# Mutational Exploration of a Minibinder Interface on a *Streptomyces* STAS Domain

## The chemical problem posed by the site

The target was a STAS domain-containing protein from an unclassified *Streptomyces*. STAS domains are best known in bacteria from the anti-sigma factor antagonists. The chosen site set two demands side by side: a greasy surface that a binder had to cover, and charged groups of both signs that it had to answer with the opposite charge.

No binding was measured for this work: the structures and the outcomes described here are all computed.

Target sequence: MTTPLTVAPVRHADGAAGLAVAGEIDLSNSHLLASALDSISGPVRLDLTGVTYLDSAGLSVLFTHAERLDVSATPLIAPVLRMSGLTDLLSRPT

Starting binder, a minibinder of 89 residues: MSEEDREEERLFREFLERALEKARRLLEAGEEDAAEHVLEFAYLILYLYARRMIRNGSMTPEEAARASREVIRQIEALLEEVERRRRRR

This is the structural model for those sequences.
């Protein structure tokens, strides 16, 4: 059974590409996020504020794209991103 | 321990509770491989959290072990259940 996940394109006024994600990201559905990110070129604003669970399957997708992502997350998910080491790759100054 | 550290700990505990509940739902649905993946992730992220708290001075090793004990026990019990269900299939 596939865990429900919504991944929706978002168009920002400044032309920036975005994705809004809602639900639980796990092994059964992480490919949906991967496919959406693969379909977009360049920087992506990734809105995870609707995400209530994220594990290594979801983190693997995020690590693959880390340098192009600007990630928003809730306080529930933010510690997971920090513990994984992903946060160090996302918003690093050059 | 700062107020921000206590809040992060509460939120991390909430996340772990959600992960354990997700693993139980997956087991009830007969999804043993998916449940194991969730449980292995819970183990990993708990270990990384504890290591970070020790390294940054927020917890002693004894405090980290105490904080982790009940969660570890629950993870291990569910992993044993995964194996029991696999042997019956």
């Amino acid at each position: 059974m596939t865990t429900p996940l919504t991944v929706a394109p978002v168009r920002h006024a400044d032309g920036a590409a975005g994705l809004a994600v809602a639900g639980e990201i796990d092994l059964s559905n992480s490919h949906l996020l991967a496919s959406a990110l693969d379909s977009i070129s360049g920087p992506v604003r990734l809105d995870l504020t609707g995400v209530t669970y994220l594990d290594s399957a979801g983190l693997s997708v995020l690590f693959t794209h880390a340098e192009r992502l600007d990630v928003s997350a809730t306080p529930l998910i933010a510690p997971v991103l920090r513990m994984s080491g992903l946060t160090d790759l996302l918003s690093r100054p050059t | 321990m700062s107020e921000e550290d206590r809040e992060e700990e509460r939120l991390f505990r909430e996340f772990l509770e959600r992960a354990l509940e997700k693993a139980r739902r997956l087991l009830e649905a007969g999804e043993e491989d998916a449940a194991e993946h969730v449980l292995e992730f819970a183990y990993l992220i708990l270990y990384l959290y504890a290591r970070r708290m020790i390294r940054n001075g927020s917890m002693t090793p004894e405090e980290a072990a105490r904080a982790s004990r009940e969660v570890i026990r629950q993870i291990e019990a569910l992993l044993e259940e995964v194996e029991r269900r696999r042997r019956r299939r």

On the target, the hydrophobic part of the site comprised Y53, L54, L59, P75, L76, I77, V80 and M83. Acidic E24 and D26 lay in loops, and basic R82 lay in a helix. The binder met this surface mainly with its first two helices. In helix 1, F15 packed against Y53, I77 and V80, while K22 formed salt bridges with E24 and D26. In helix 2, F41 covered D55, S56, L59 and V80, among others. One contact looked unfavorable: the binder's R52 sat near the target's R82, with like charges facing each other.

Mutations were tried in rounds, each on the best design so far, called the incumbent.

## Round 1: F41V

Computed against the incumbent, F41V was strongly negative for binding, and the starting design was kept. F41, in helix 2, had packed on the target's L54, D55, S56, L59 and V80. With V41 the model could no longer place the binder with confidence. V is also hydrophobic but much smaller, so it probably covered too little of this surface.

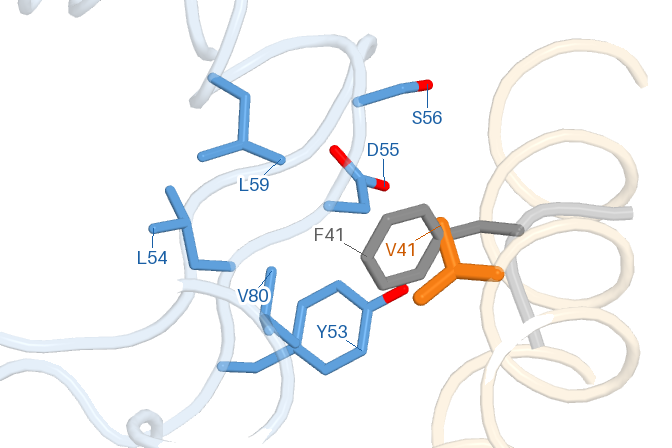
Close-up of F41V, with the old side chain in gray, the new one in orange and target residues Y53, L54, D55, S56, L59 and V80 in blue. In every panel, a dashed line is a polar contact in that particular model; the text follows the consensus of the predictions, so the two can differ.

## Round 2: E8K, E14L, F15Y and F41G

After E8K, E14L, F15Y and F41G, the binder was predicted to bind far more loosely, and the incumbent stayed. E8 had formed a salt bridge with the target's R82, E14 had packed on L76, and F15 and F41 had covered the hydrophobic surface. No reliable placement survived. K8 would have set like charge against R82 and G41 had no side chain to offer, but the four effects could not be separated.

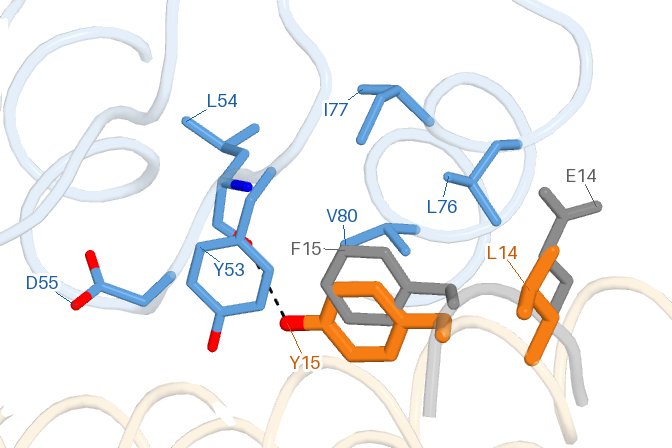
Close-up of F15Y and E14L, with target residues Y53, L54, D55, L76, I77 and V80.

## Round 3: R18Q, L48F, Y49F and R52Y

The combination R18Q, L48F, Y49F and R52Y was flagged as probably much looser than the incumbent, and was not carried forward. F48 still packed on the target's M83, but F49 and Y52 lost their hold on that residue, and Q18 kept only faint contact with T52 and L76. The binder's F12 gained packing on P79. The loss of contact around M83 probably contributed, although no single mutation could be blamed.

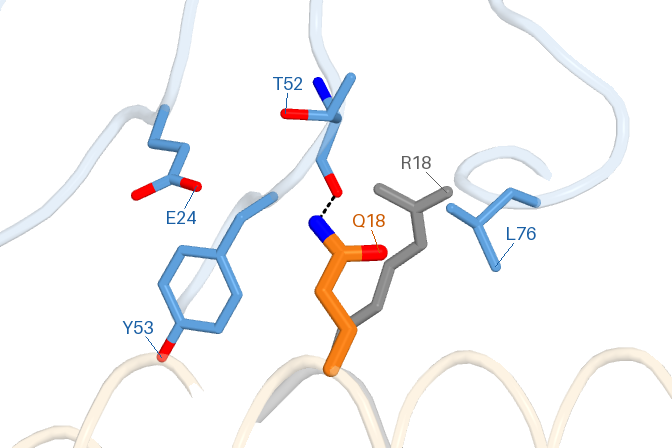
Close-up of R18Q, with target residues E24, T52, Y53 and L76.

## Round 4: R10A, Y49H, R52E and V82A

With R10A, Y49H, R52E and V82A applied to the binder, binding was predicted to go up, and all four mutations entered the incumbent. At position 52 in helix 2, the like-charge approach to the target's R82 became a salt bridge, which plausibly helped. H49 touched M83 only lightly, where Y49 had packed on it. Positions 10 and 82 made no steady target contact before or after, so their share remained unknown.

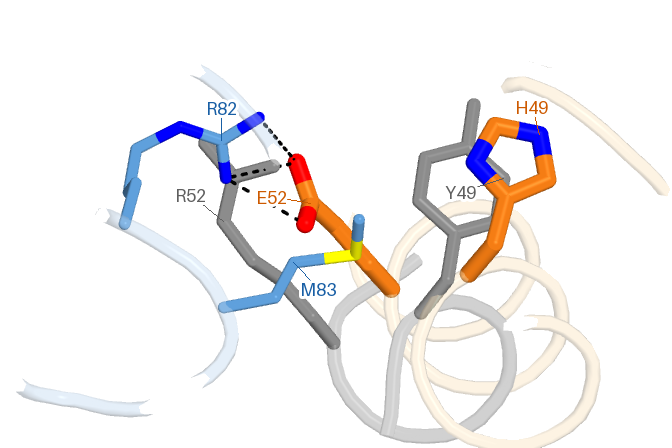
Close-up of R52E and Y49H, with target residues R82 and M83.

## Round 5: F12M, K22R, F41G and I45R

Computed against the new incumbent, F12M, K22R, F41G and I45R were together strongly negative for binding, and were dropped. F12 had packed on the target's M83, I45 on V80 and M83, and F41 on D55, S56, L59 and V80, while K22 had paired with E24 and D26. None of these contacts could be confidently modelled afterwards. Removing the F41 side chain and placing a charge at position 45 both probably weakened the hydrophobic contact, but the round did not isolate either.

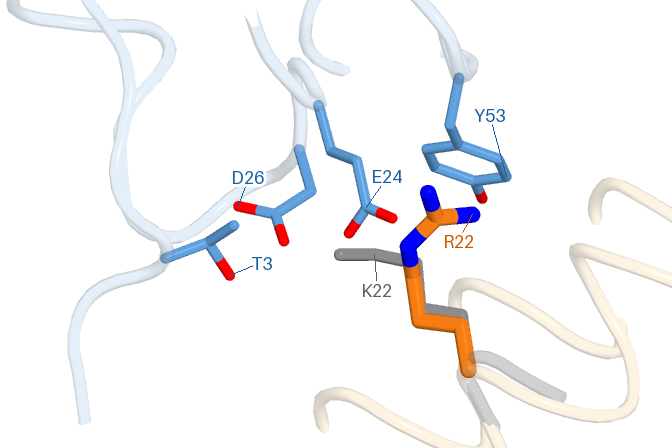
Close-up of K22R, laid onto the earlier design's pose, with target residues T3, E24, D26 and Y53.

## Round 6: V38F

After V38F, the binder was predicted to bind far more loosely, so V38 was retained. This helix 2 residue had packed on the target's Y53. F38 left the model without a dependable arrangement of the two proteins. Both side chains are hydrophobic, so the larger size of F was the likelier problem.

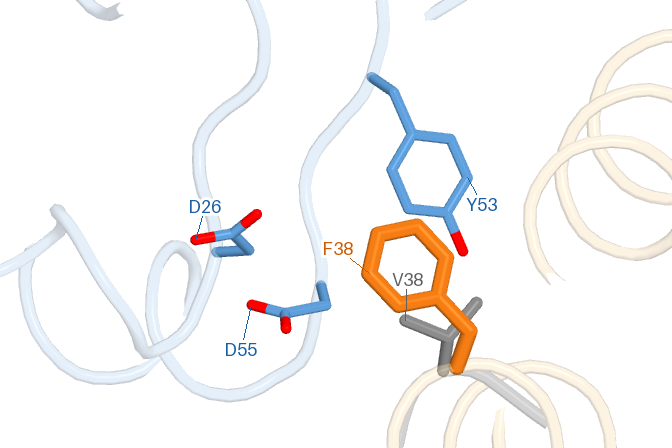
Close-up of V38F, with target residues D26, Y53 and D55.

## Round 7: E14D

E14D was flagged as probably looser than the incumbent, by a plain but not extreme margin, and E14 was kept. In helix 1, D14 still packed on the target's L76, as E14 had. Elsewhere, the salt bridge between the binder's E52 and the target's R82 disappeared. D carries the same charge on a shorter side chain, which may have suited this position less well, though the contacts at position 14 did not themselves show why.

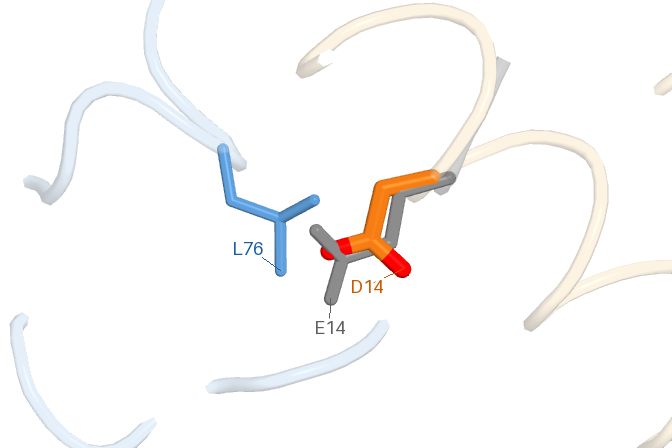
Close-up of E14D, with target residue L76.

## Round 8: K22Y

With K22Y applied to the binder, binding was predicted to go down sharply, and K22 stayed. In helix 1, K22 had formed salt bridges with the target's E24 and D26 and had packed on D26 and Y53. Y22 gave no trustworthy pose. Y could offer an aromatic ring but not the positive charge, whose loss beside two acidic residues probably mattered.

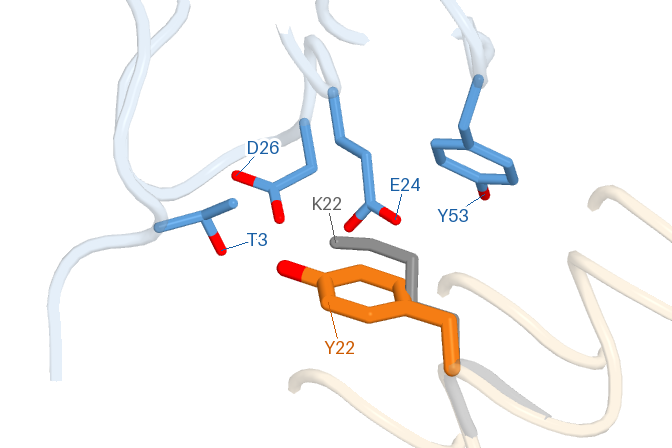
Close-up of K22Y, laid onto the earlier design's pose, with target residues T3, E24, D26 and Y53.

## Round 9: F12D, E14A, K22R and V38L

Computed against the incumbent, F12D, E14A, K22R and V38L were jointly and strongly negative for binding, and none was adopted. F12 had packed on the target's M83, E14 on L76 and V38 on Y53, while K22 had paired with E24 and D26. The modelled interface lost its definition. D12 put a charge where a hydrophobic ring had met M83, a probable cost, but the separate contributions stayed hidden.

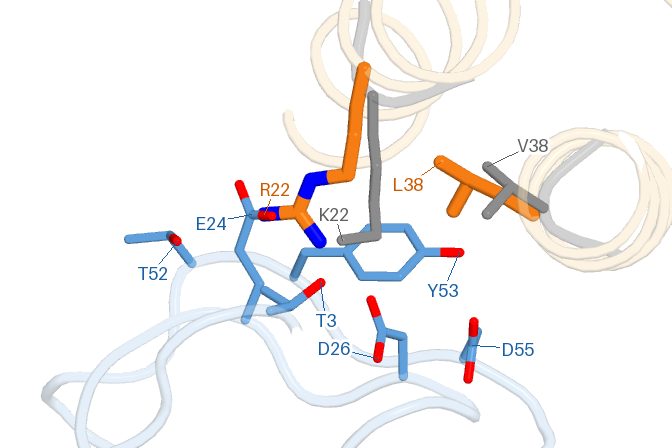
Close-up of K22R and V38L, laid onto the earlier design's pose, with target residues T3, E24, D26, T52, Y53 and D55.

## Round 10: A19R

After A19R, the binder was predicted to bind far more loosely, and the incumbent was unchanged. A19, in helix 1, had packed on the target's Y53. No confident placement remained with R19. A long, charged side chain was probably too bulky where a small one had fitted.

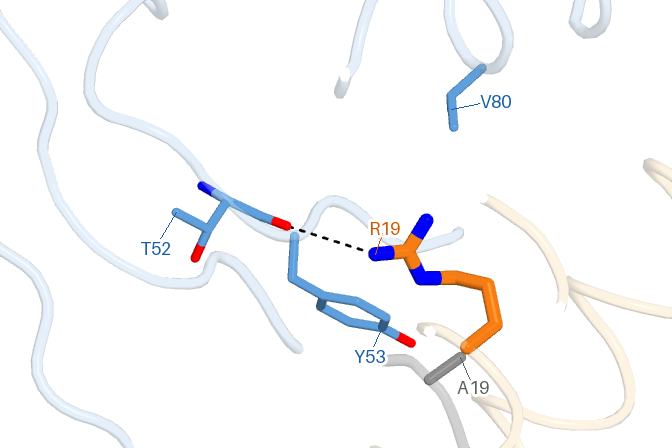
Close-up of A19R, with target residues T52, Y53 and V80.

## Round 11: M53L

M53L was flagged as probably indistinguishable from the incumbent, and M53 was kept. This helix 2 residue made no steady contact with the target, and neither did L53. Exchanging one hydrophobic side chain for another away from the interface would be expected to change little.

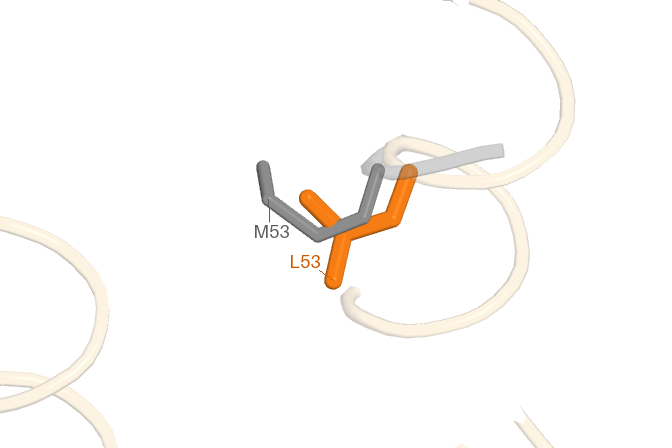
Close-up of M53L, with no target residue close enough to be drawn.

## Round 12: H37S, V38N, F41K and E52K

With H37S, V38N, F41K and E52K applied to the binder, binding was predicted to go down sharply, and all four were set aside. H37 had hydrogen-bonded to the target's S56, V38 had packed on Y53, F41 had covered L59 and V80 among others, and E52 had paired with R82. The model found no convincing pose. K52 would have restored like charge near R82, and K41 would have placed charge on a hydrophobic patch; either could have contributed.

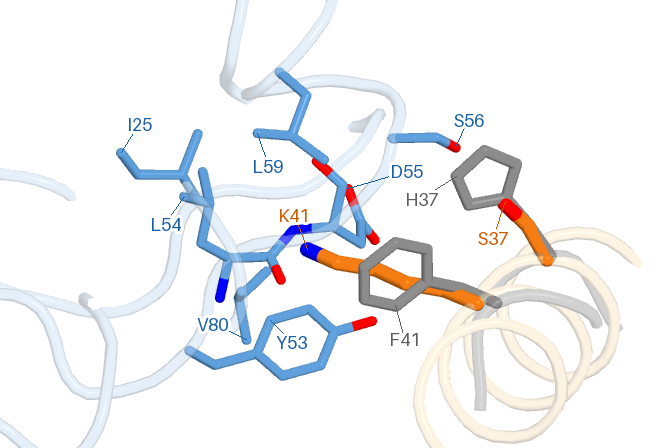
Close-up of F41K and H37S, laid onto the earlier design's pose, with target residues I25, Y53, L54, D55, S56, L59 and V80.

## Round 13: L11R

Computed against the incumbent, L11R was flat for binding, and L11 was retained. In helix 1, L11 had packed on the target's P75, and R11 did the same. The long R side chain apparently preserved enough of this contact despite its charge.

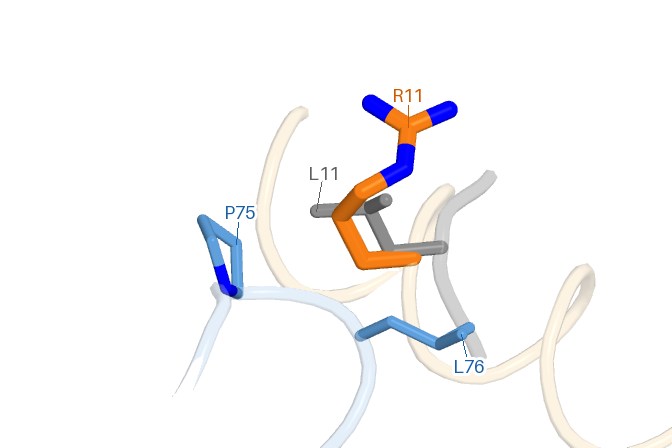
Close-up of L11R, with target residues P75 and L76.

## Round 14: F41H

After F41H, the binder was predicted to bind far more loosely, and F41 stayed. F41 had packed on the target's D55, S56, L59 and V80, an arrangement the model could not recover with H41. H is aromatic but smaller and more polar than F, so aromaticity alone was probably not enough here.

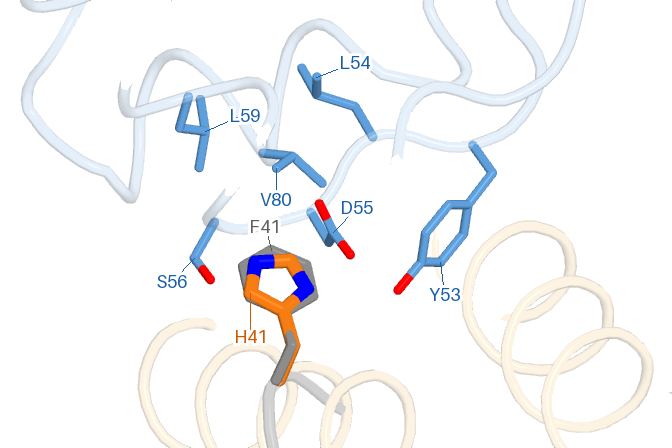
Close-up of F41H, with target residues Y53, L54, D55, S56, L59 and V80.

## Round 15: L11V

L11V was flagged as probably indistinguishable from the incumbent, which therefore stood. V11 packed on the target's P75, as L11 had, and also on L76. Elsewhere, the binder lost E8's salt bridge with R82 and E31's hydrogen bond to the backbone of M1. The gain and the losses may have offset one another.

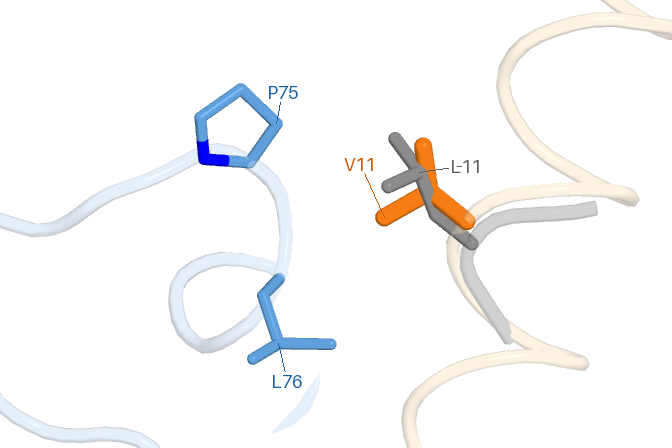
Close-up of L11V, with target residues P75 and L76.

## Round 16: F41D

With F41D applied to the binder, binding was predicted to go down sharply, and the mutation was rejected. D41 hydrogen-bonded to both the side chain and the backbone of the target's S56, but it lost the packing on L59 and V80 and brought like charge close to D55. The salt bridge between E52 and R82 also vanished. The new polar contacts probably could not repay the lost hydrophobic cover.

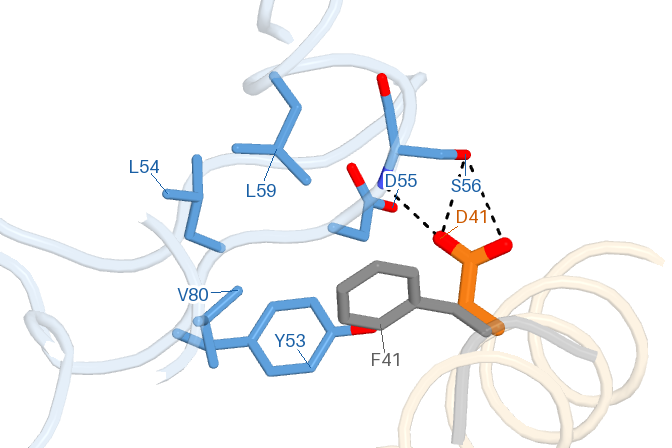
Close-up of F41D, with target residues Y53, L54, D55, S56, L59 and V80.

## Round 17: L11H

Computed against the incumbent, L11H was positive for binding, and H11 was carried forward. Like L11, H11 packed on the target's P75. The listed contacts therefore did not explain the gain; a polar aromatic ring may simply have suited this spot better.

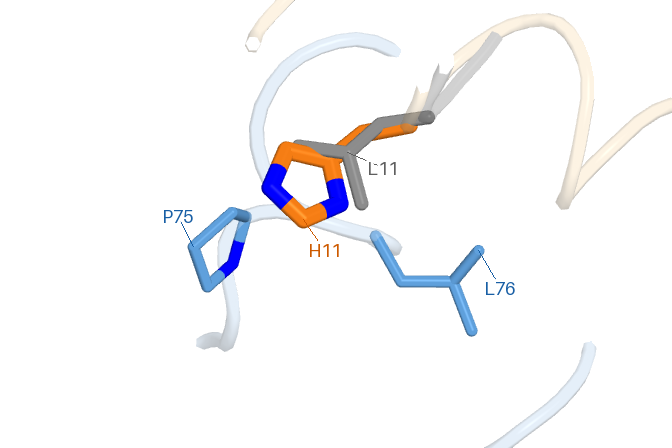
Close-up of L11H, with target residues P75 and L76.

## The final design

The last incumbent was the best design overall, and was predicted to bind far better than the starting one. It carried R10A, L11H, Y49H, R52E and V82A.

Final binder: MSEEDREEEAHFREFLERALEKARRLLEAGEEDAAEHVLEFAYLILYLHAREMIRNGSMTPEEAARASREVIRQIEALLEEAERRRRRR

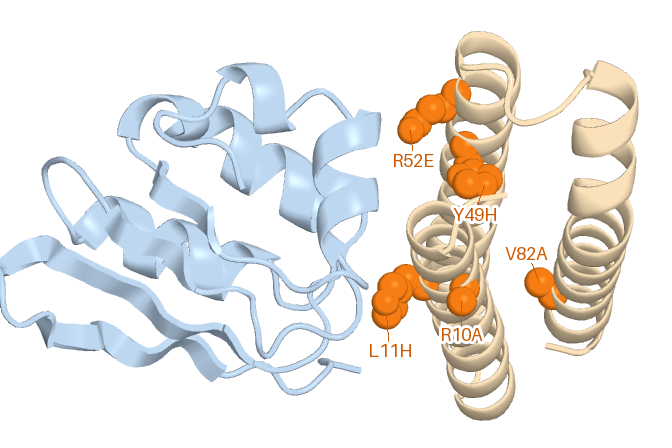
The whole final complex, with the target in pale blue, the binder in pale orange and the side chains that differ from the start as orange spheres.

## What this target wants from a binder

The predictions favored a large, hydrophobic aromatic side chain at position 41, set against the target's L59 and V80. V, H and D each failed there alone, and G and K failed in combinations. Beside the target's Y53, they favored compact side chains: A at 19 over R, and V at 38 over F.

Charge had to be matched. K22 answered E24 and D26, and Y was a poor substitute; R was tried only in groups, so its own effect is unknown. Near R82, E at position 52 was favored as part of a group, whereas K and Y there appeared only in unsuccessful combinations. At position 14, E was preferred to D.

Position 11, against P75, was tolerant: L, V and R were predicted to be about equal, and H better. F12, F15 and I45 supplied further hydrophobic contact, but were altered only alongside other residues, so their individual importance remains an inference. The predictions advise against shrinking or charging position 41, enlarging the positions beside Y53, and removing the positive charge that faces E24 and D26.